# Mutating a nanobody against a Streptomyces acyl carrier protein

The target is an acyl carrier protein from Streptomyces: MTSHSDTRETLSRLWLNVLDGSAKEQVEDHERFFQCGGNSIGAIRLYMETEERLAVMIDSAEFLGTLAEGDFGDLVKLTNAAADAAASA

The starting binder is a nanobody, numbered sequentially rather than by an antibody scheme: QVQLVESGGGLVQAGASLRLSCAASGSTSGARFYVMGWYRQAPGKQRELVAAILLEFDIINYADSVKGRFTISRDRAKNMVYLQMNSLKPEDTAVYYCNFDSFKGREESESWGQGTQVTVSS

Modelled complex:
């Protein structure tokens, strides 16, 4: 699945699963991973699951750097770009 | 396997500082990511993350309860990770465990030290 809505939905589920965030149904664009209770192990798991579930390749420094310095919206944009690149190859 | 040896625990008064050290030895088999960190467990409580560092990128995270008081650092040449604990509170009393996780594709491997006791008296 490579649509932008599918990307966001998948990424939101993975994010919430890593953070054990069962009280939420979706992630808002302004949420920041480490401020929401994320840790380094969770960040790695999210990265690897994202590549697997979406069948994309994302530079680890970009993905993990975005988790460290950016928000969910930034992560969605990065992941959408990777999905678009995979579809055009 | 990686072997971990903690040191630096002890009994101190509230407001004091301690520095924990963790020496890692042994070998890993070509993992993509390595995380070292500190967890703690107080009597009757679940083990909780204190601080961790993603070694390849020096990405660090802390538990909210220690942020601003504790600092994780590492010496790459010596395979050492440190936890500087300042402004200690009785609530920080726990056994502190060093943790080393490696990630090779979908496989996780984790190692734990034996723990070092930190006791903070009021």
């Amino acid at each position: 699945m490579t649509s932008h809505s599918d990307t966001r939905e998948t990424l939101s589920r993975l994010w919430l699963n890593v953070l054990d965030g069962s009280a939420k149904e979706q992630v808002e664009d302004h949420e920041r991973f480490f401020q929401c209770g994320g840790n380094s192990i969770g960040a790695i798991r999210l990265y690897m699951e994202t590549e697997e579930r979406l069948a994309v390749m994302i530079d680890s420094a970009e993905f993990l750097g975005t988790l460290a310095e950016g928000d969910f919206g930034d992560l969605v944009k990065l992941t959408n770009a990777a999905a678009d690149a995979a579809a055009s190859a | 396997q990686v072997q971990l040896v903690e040191s630096g625990g002890g009994l101190v008064q509230a407001g004091a500082s301690l520095r924990l050290s963790c020496a890692a030895s042994g070998s890993t088999s070509g993992a993509r990511f390595y995380v070292m960190g500190w967890y703690r467990q107080a009597p009757g409580k679940q083990r909780e993350l204190v601080a961790a560092i993603l070694l390849e990128f020096d990405i660090i995270n802390y538990a909210d309860s220690v942020k601003g008081r504790f600092t994780i650092s590492r010496d790459r040449a010596k395979n050492m990770v440190y936890l500087q604990m300042n402004s200690l509170k009785p609530e920080d009393t726990a056994v502190y465990y060093c943790n080393f996780d490696s990630f090779k594709g979908r496989e996780e491997s984790e190692s734990w030290g034996q723990g070092t006791q930190v006791t903070v008296s009021s």

Nothing here is measured in the lab: every structure and every outcome is a computational prediction.

1. The first design makes N61->Y in the binder's CDR2. N61 rests against target F34 and N39 and hydrogen-bonds to both the side chain and the backbone of target S40. Carrying N61->Y, the modelled complex appears far less stable than the starting design, which remains the running best. The variant cannot be placed reliably on the target, so we have no new contacts to inspect. A plausible reading is that the ring cannot reproduce the close polar fit of the small amide.

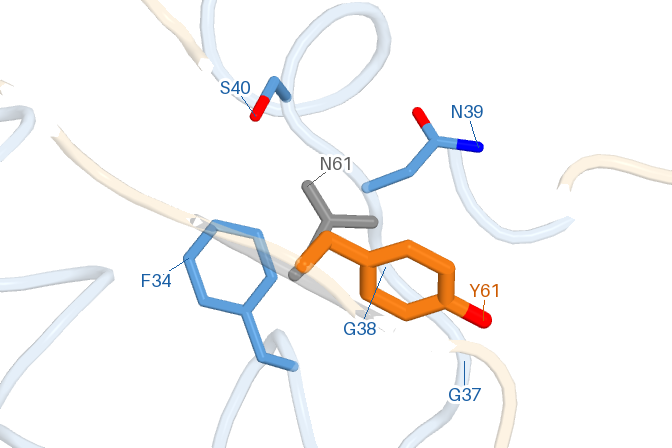
N61->Y laid onto the earlier pose near target F34, N39 and S40, with the old side chain gray, the new one orange and the target's residues blue. The close-ups each come from a single predicted structure, whose polar contacts are dashed; the description keeps to bonds found in a majority of the models.

2. R106->S shortens a CDR3 arginine that forms a salt bridge with target E52. Compared with the running best, it is predicted to roughly preserve affinity, and it is not carried forward. The serine only grazes target M48, and binder L49 loses its contact with target N39. The salt bridge seems to be worth little, as is common when water competes for the charges.

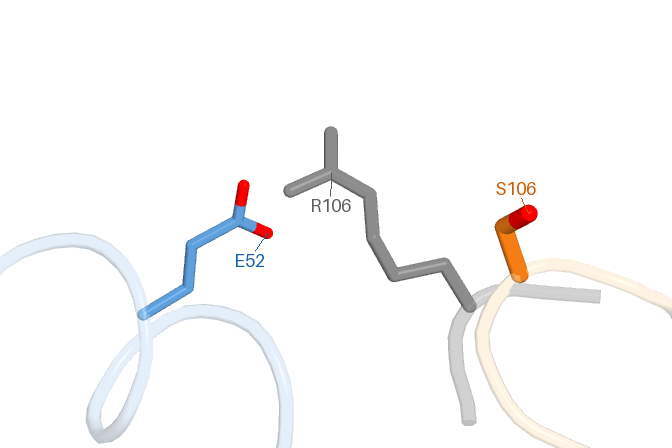
R106->S beside target E52.

3. E108->L, also in CDR3, replaces a glutamate that pairs with target R45. The predicted outcome for engagement of the target is a large improvement, and this design becomes the running best. The leucine itself only brushes target I41 and R45, but its neighbors gain contacts: binder D101 meets target I41, and binder F103 extends over target R45 and M48. Binder F33 lets go of target M48, and binder L49 of target N39. The benefit probably comes from the way the whole loop settles against this helix.

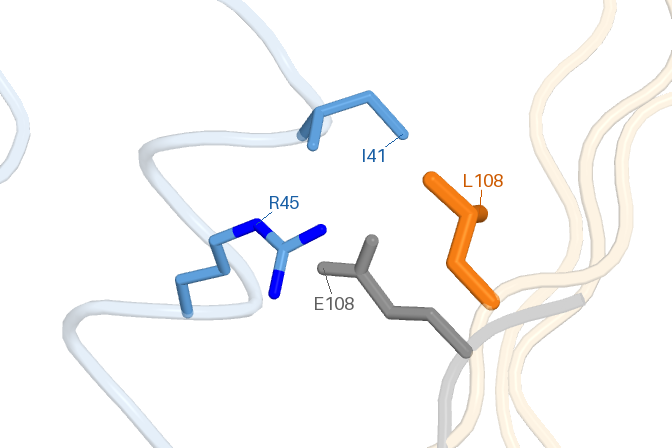
E108->L with target I41 and R45.

4. I59->F puts a ring in CDR2 where the isoleucine lies against target F34, L64 and A68. With this mutation, the computed complex appears much less stable than the running best, so I59 stays. The phenylalanine keeps target F34 and A68 but not L64, and binder F33 loses L64 as well. The patch is hydrophobic, yet a broad, flat side chain may be a poor shape for it.

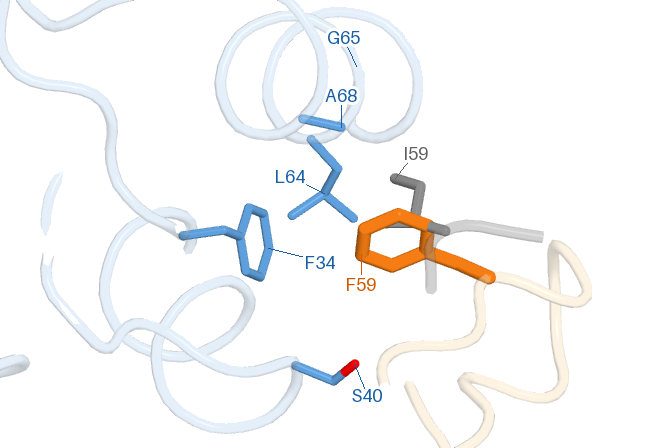
I59->F among target F34, L64, G65 and A68.

5. R106->F removes the CDR3 arginine, which in the running best pairs with both target E49 and E52. The mutation is predicted to leave affinity about where it is, and the running best is unchanged. The ring lies across target M48, E49 and E52. With arginine, serine and phenylalanine each faring much alike, this looks like a tolerant position.

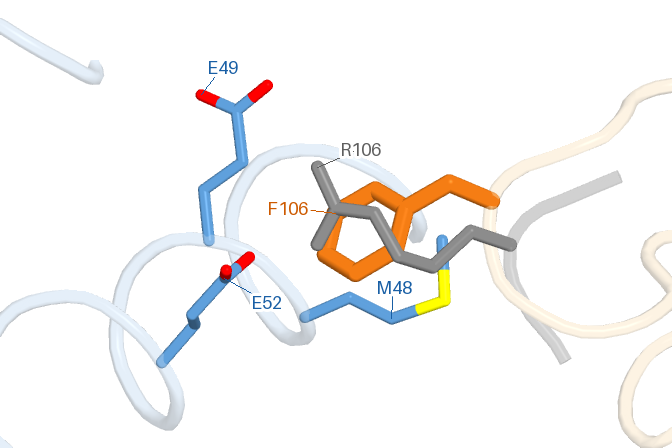
R106->F beside target M48, E49 and E52.

6. This design combines N61->H with R106->I. Binder N61 touches target F34 and N39 and hydrogen-bonds to S40, while binder R106 pairs with target E49 and E52. The expected result is a large loss of engagement, and neither mutation is kept. No dependable bound arrangement emerges. The earlier designs make the histidine the likelier cause, but the two changes are not tested separately.

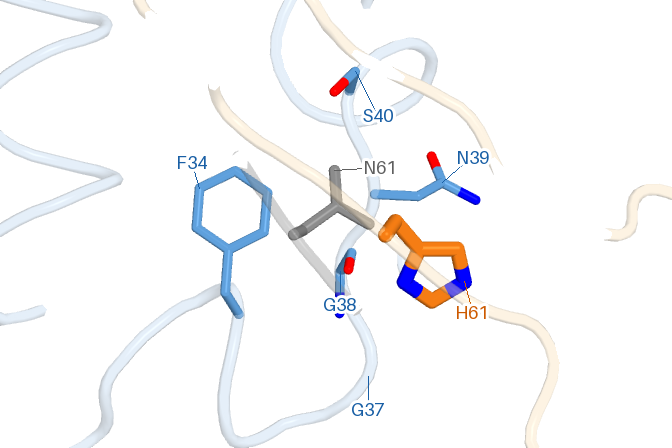
N61->H near target F34, N39 and S40.

7. L54->K brings a positive charge to a CDR2 position that sits on target I44 and L64. Against the running best, it is predicted to reduce affinity sharply, and it is dropped. The binder's position on the target becomes uncertain. Presumably the lysine would have to shed water between two aliphatic side chains, neither of which can compensate its charge.

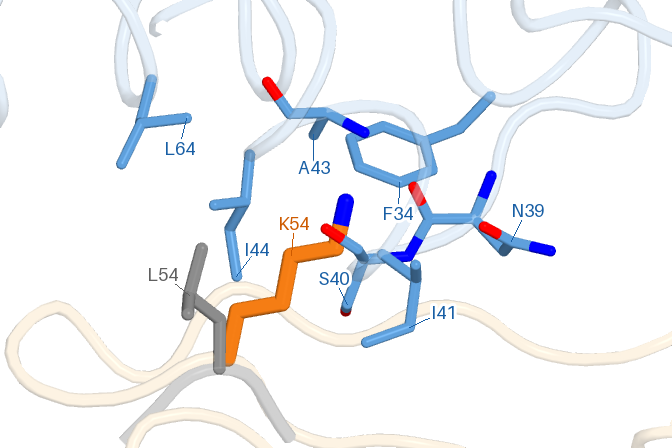
L54->K laid onto the earlier pose, with target S40, I44 and L64 among the residues around it.

8. G105->S and L108->F change CDR3 together. Binder G105 has only a glancing contact with target M48, as does binder L108 with target I41 and R45. Carrying both, the modelled complex appears far less stable than the running best, and both are discarded. S105 still skims M48 and F108 skims only R45. Meanwhile binder V35 and D101 come off target I41, and binder F103 comes off target R45. Loosened packing around I41 may explain the loss, though we cannot assign it to either mutation.

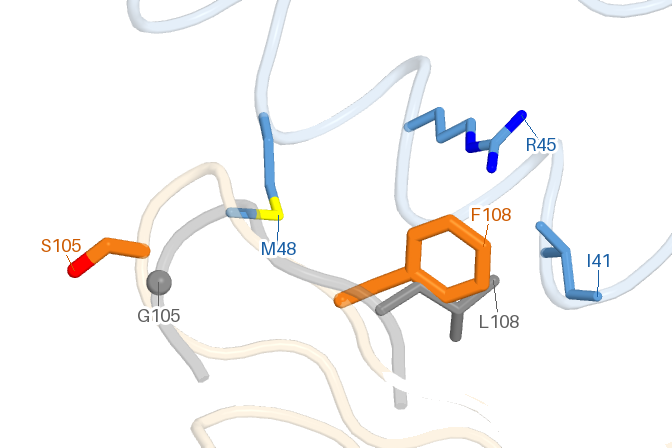
G105->S and L108->F with target I41, R45 and M48.

9. N61->S puts a shorter polar side chain in place of the asparagine that contacts target F34 and N39 and hydrogen-bonds to S40. It is predicted to weaken binding greatly, so N61 stays. The serine keeps all of those interactions, and the local contacts therefore do not explain the result. Farther away, binder L49 regains target N39 while binder V35 and D101 lose target I41, which suggests that the nanobody may sit a little differently.

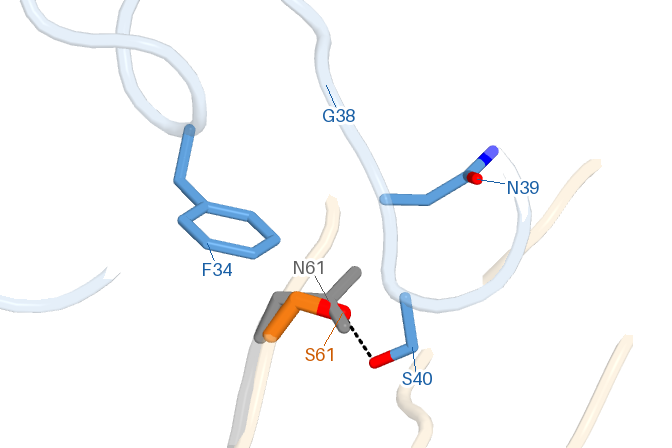
N61->S beside target F34, N39 and S40.

10. I59->L exchanges the CDR2 isoleucine on target F34, L64 and A68 for its isomer. The computed outcome is a large loss of engagement, and the running best stands. The leucine no longer reaches F34 and makes only marginal contact with L64 and A68. Since size and hydrophobicity hardly change, the position of the branch is probably what matters.

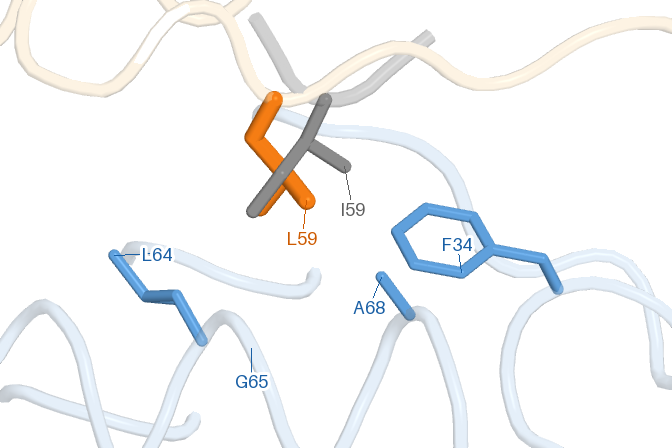
I59->L among target F34, L64, G65 and A68.

11. N61->G removes the binder side chain that meets target F34, N39 and S40. With glycine here, the predicted complex appears much less stable than the running best, and the mutation is set aside. The bound geometry is too uncertain to read. Glycine cannot make the side-chain hydrogen bond to S40 and also makes the backbone more flexible, and either could contribute.

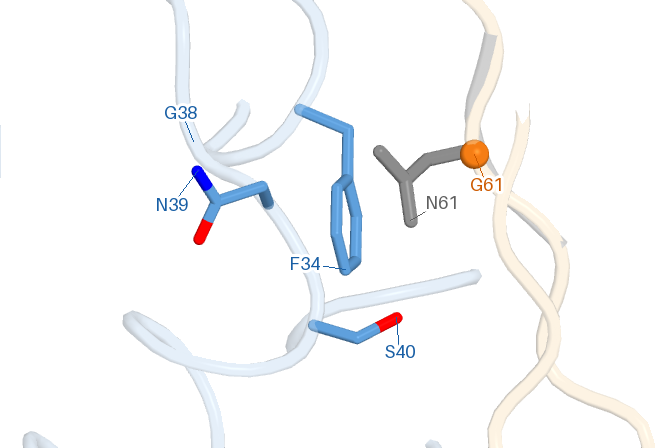
N61->G laid onto the earlier pose near target F34, N39 and S40.

12. L54->M replaces the CDR2 leucine on target I44 and L64 with a longer, unbranched side chain. Compared with the running best, it is predicted to enhance affinity, and it is carried forward alongside E108->L. The methionine keeps both contacts and also reaches target S40, while binder L108 settles more firmly on target I41. Lysine is long and flexible too, so the advantage seems to lie in extra reach from a side chain that stays nonpolar.

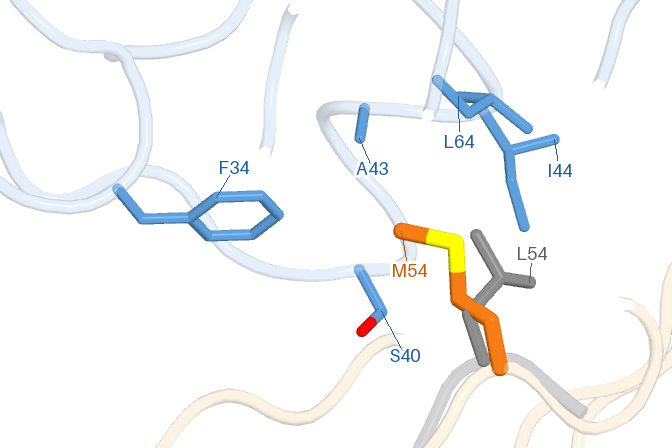
L54->M with target S40, I44 and L64.

13. I59->Y places a phenol ring where the binder's isoleucine meets target F34, L64 and A68. The predicted effect on engagement is a large loss, and I59 is retained. The tyrosine lies along target L64, G65 and A68 but leaves F34. Like phenylalanine and leucine, it covers only part of the original patch, which suggests that isoleucine is valuable for spanning F34 and L64 together.

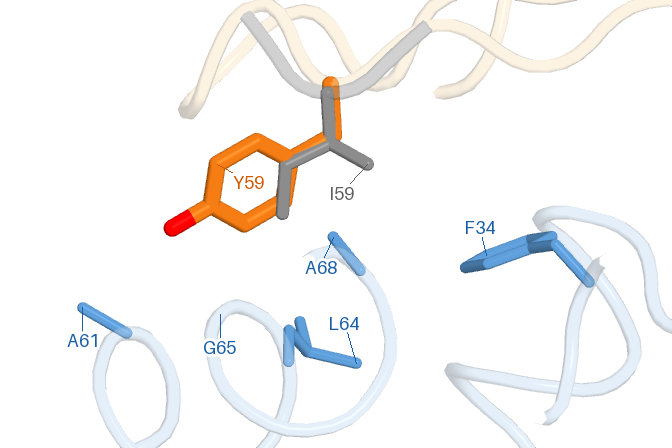
I59->Y among target F34, L64, G65 and A68.

14. N61->W replaces the CDR2 asparagine, which now touches target F34 and hydrogen-bonds to S40. Carrying the tryptophan, the modelled complex appears far less stable than the running best, which stays as it is. The indole spreads over target F34, S40, A43, L64 and A68 and hydrogen-bonds to the L64 backbone, and binder L49 and I59 gain contacts too. However, the hydrogen bond to target S40 is gone, binder V35 and M54 both leave S40, and V35 also leaves target I41. The added surface apparently cannot make up for disturbing the fit around S40.

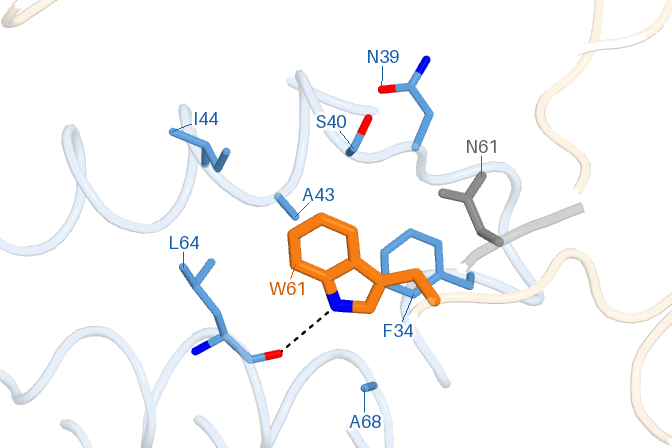
N61->W with target F34, S40, A43, L64 and A68.

15. R32->L in CDR1 comes with I59->W in CDR2. Binder R32 hydrogen-bonds to target Y47 and forms a salt bridge with E51, and binder I59 rests on target F34, L64 and A68. The pair is predicted to reduce affinity greatly and is not kept. There is no trustworthy model of how this variant sits. Tryptophan may fit as poorly as the other rings at 59, and leucine cannot make the arginine's polar interactions, but their shares of the loss are unknown.

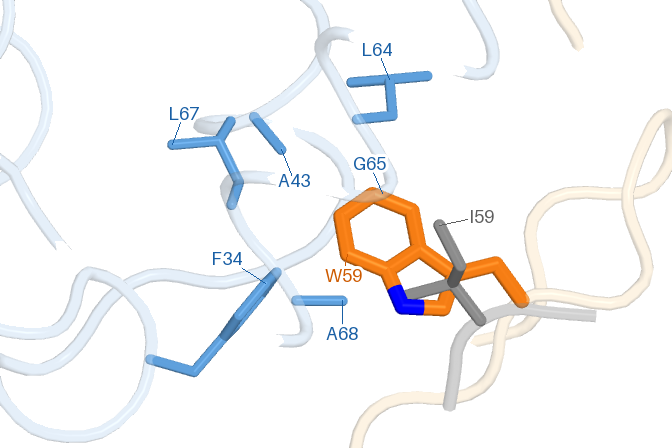
I59->W near target F34, L64, L67 and A68.

16. A52->M enlarges a CDR2 alanine that only just reaches target S40. The expected outcome is a large loss of engagement, so the alanine stays. The methionine contacts target N39, S40 and I41, but binder F103 loses target R45 and binder L108 loses target I41. The extra bulk may act as a wedge that holds CDR3 away from the helix.

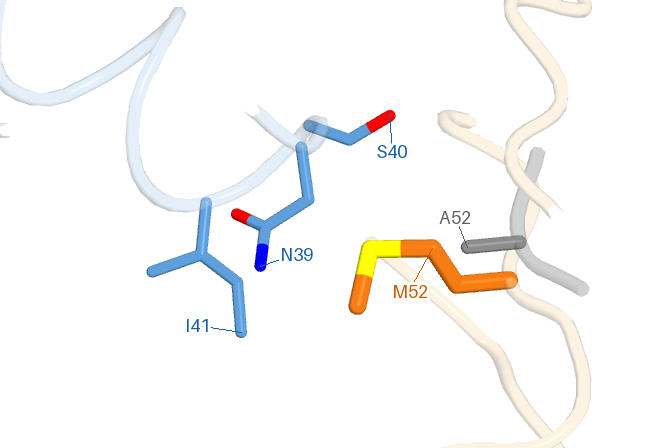
A52->M beside target N39, S40 and I41.

17. Y34->K in the binder's CDR1 is paired with R106->F in CDR3. Y34 has no consistent contact with the target, and R106 forms salt bridges with target E49 and E52. Carrying both mutations, the computed complex appears more stable, and this design becomes the running best. F106 lies on target M48 and E49, K34 finds no regular partner on the target, and binder F33 loses target L64. The contacts do not account for the gain. R106->F alone makes little difference in design 5, which hints at a role for the lysine, but that design lacks M54 and Y34->K is never tried alone.

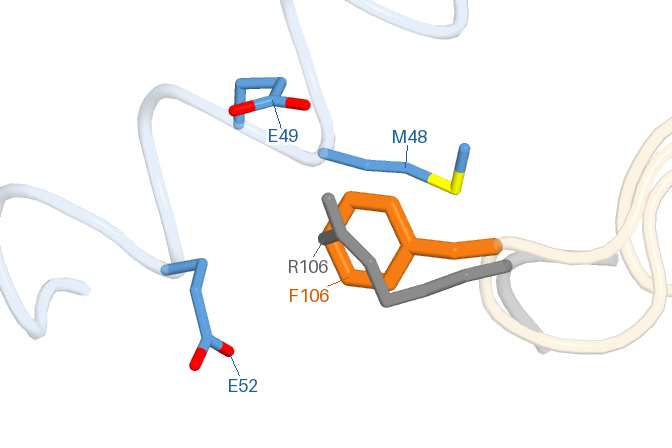
R106->F with target M48, E49 and E52.

18. V35->T in CDR1 and F57->Y in CDR2 each introduce a hydroxyl. Binder V35 sits against target S40 and I41, and binder F57 against target S60, A61 and L64. Together they are predicted to reduce affinity relative to the running best, and neither is carried forward. Y57 keeps its contacts and adds a hydrogen bond to S60, whereas T35 loses I41 and only grazes target S40 and I44. Binder F33 regains target L64, but binder R32 loses its hydrogen bond to target Y47. Poorer cover of I41 is a plausible cause, although neither mutation is isolated.

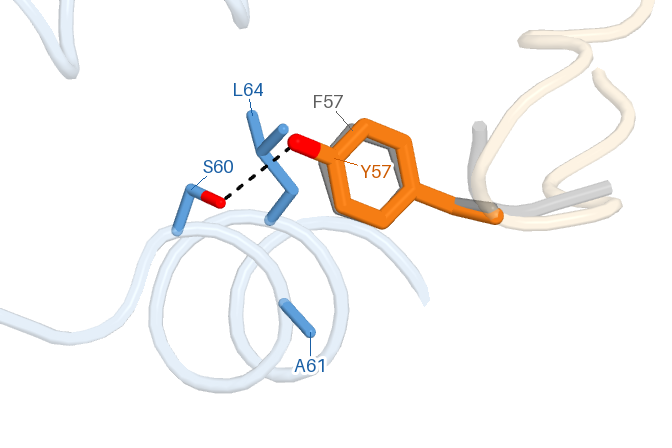
F57->Y beside target S60, A61 and L64.

19. F33->Y adds a hydroxyl to the CDR1 ring that lies among target I44, Y47, M48 and S60. The predicted outcome for engagement is a loss, and F33 is kept. The tyrosine holds on to I44, M48 and S60 but not Y47, and the hydrogen bond from binder R32 to Y47 goes too. Making room for the hydroxyl probably shifts the ring enough to disturb both interactions.

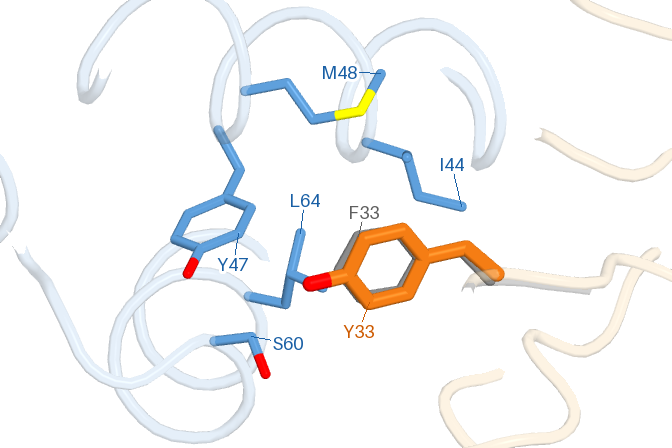
F33->Y among target I44, Y47, M48 and S60.

The best design overall is design 17, which carries Y34->K, L54->M, R106->F and E108->L and is predicted to bind far better than the starting nanobody: QVQLVESGGGLVQAGASLRLSCAASGSTSGARFKVMGWYRQAPGKQRELVAAIMLEFDIINYADSVKGRFTISRDRAKNMVYLQMNSLKPEDTAVYYCNFDSFKGFELSESWGQGTQVTVSS

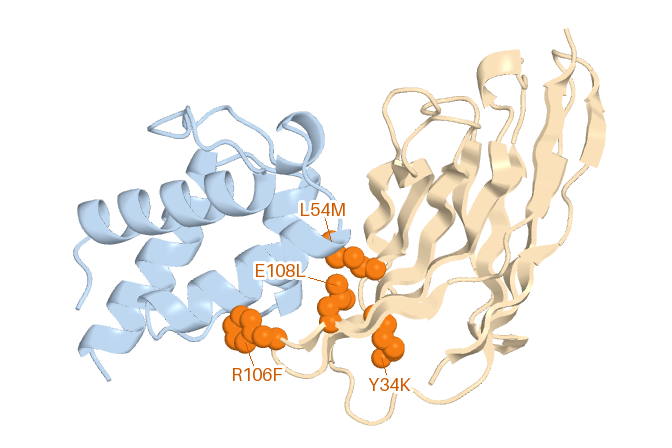
The whole final complex, with the target pale blue, the binder pale orange and the side chains that differ from the start as orange spheres.

The predictions favor a binder that lays closely fitted nonpolar side chains over target I41, I44, M48 and L64. Binder F33, V35, M54, F57, I59 and F103 carry that surface, though F103 is never varied. Shape seems to count as much as hydrophobicity: position 59 prefers isoleucine to leucine or a ring, 54 prefers methionine to leucine, and 33 prefers phenylalanine to tyrosine. Polar interactions complete the fit, with binder N61 hydrogen-bonded to target S40 and binder R32 to target Y47. Every design that replaces N61, whether with something larger or smaller, fares far worse.

In CDR3, the predictions put little value on the starting salt bridges. Position 106 tolerates quite different side chains, and 108 does much better with leucine than with glutamate, apparently because the loop then packs more closely on target I41 and R45. What they disfavor is a charge at binder position 54, bulk at 52 or 61, and changes that loosen the cover over target S40 and I41, even when the new side chain makes more contacts of its own.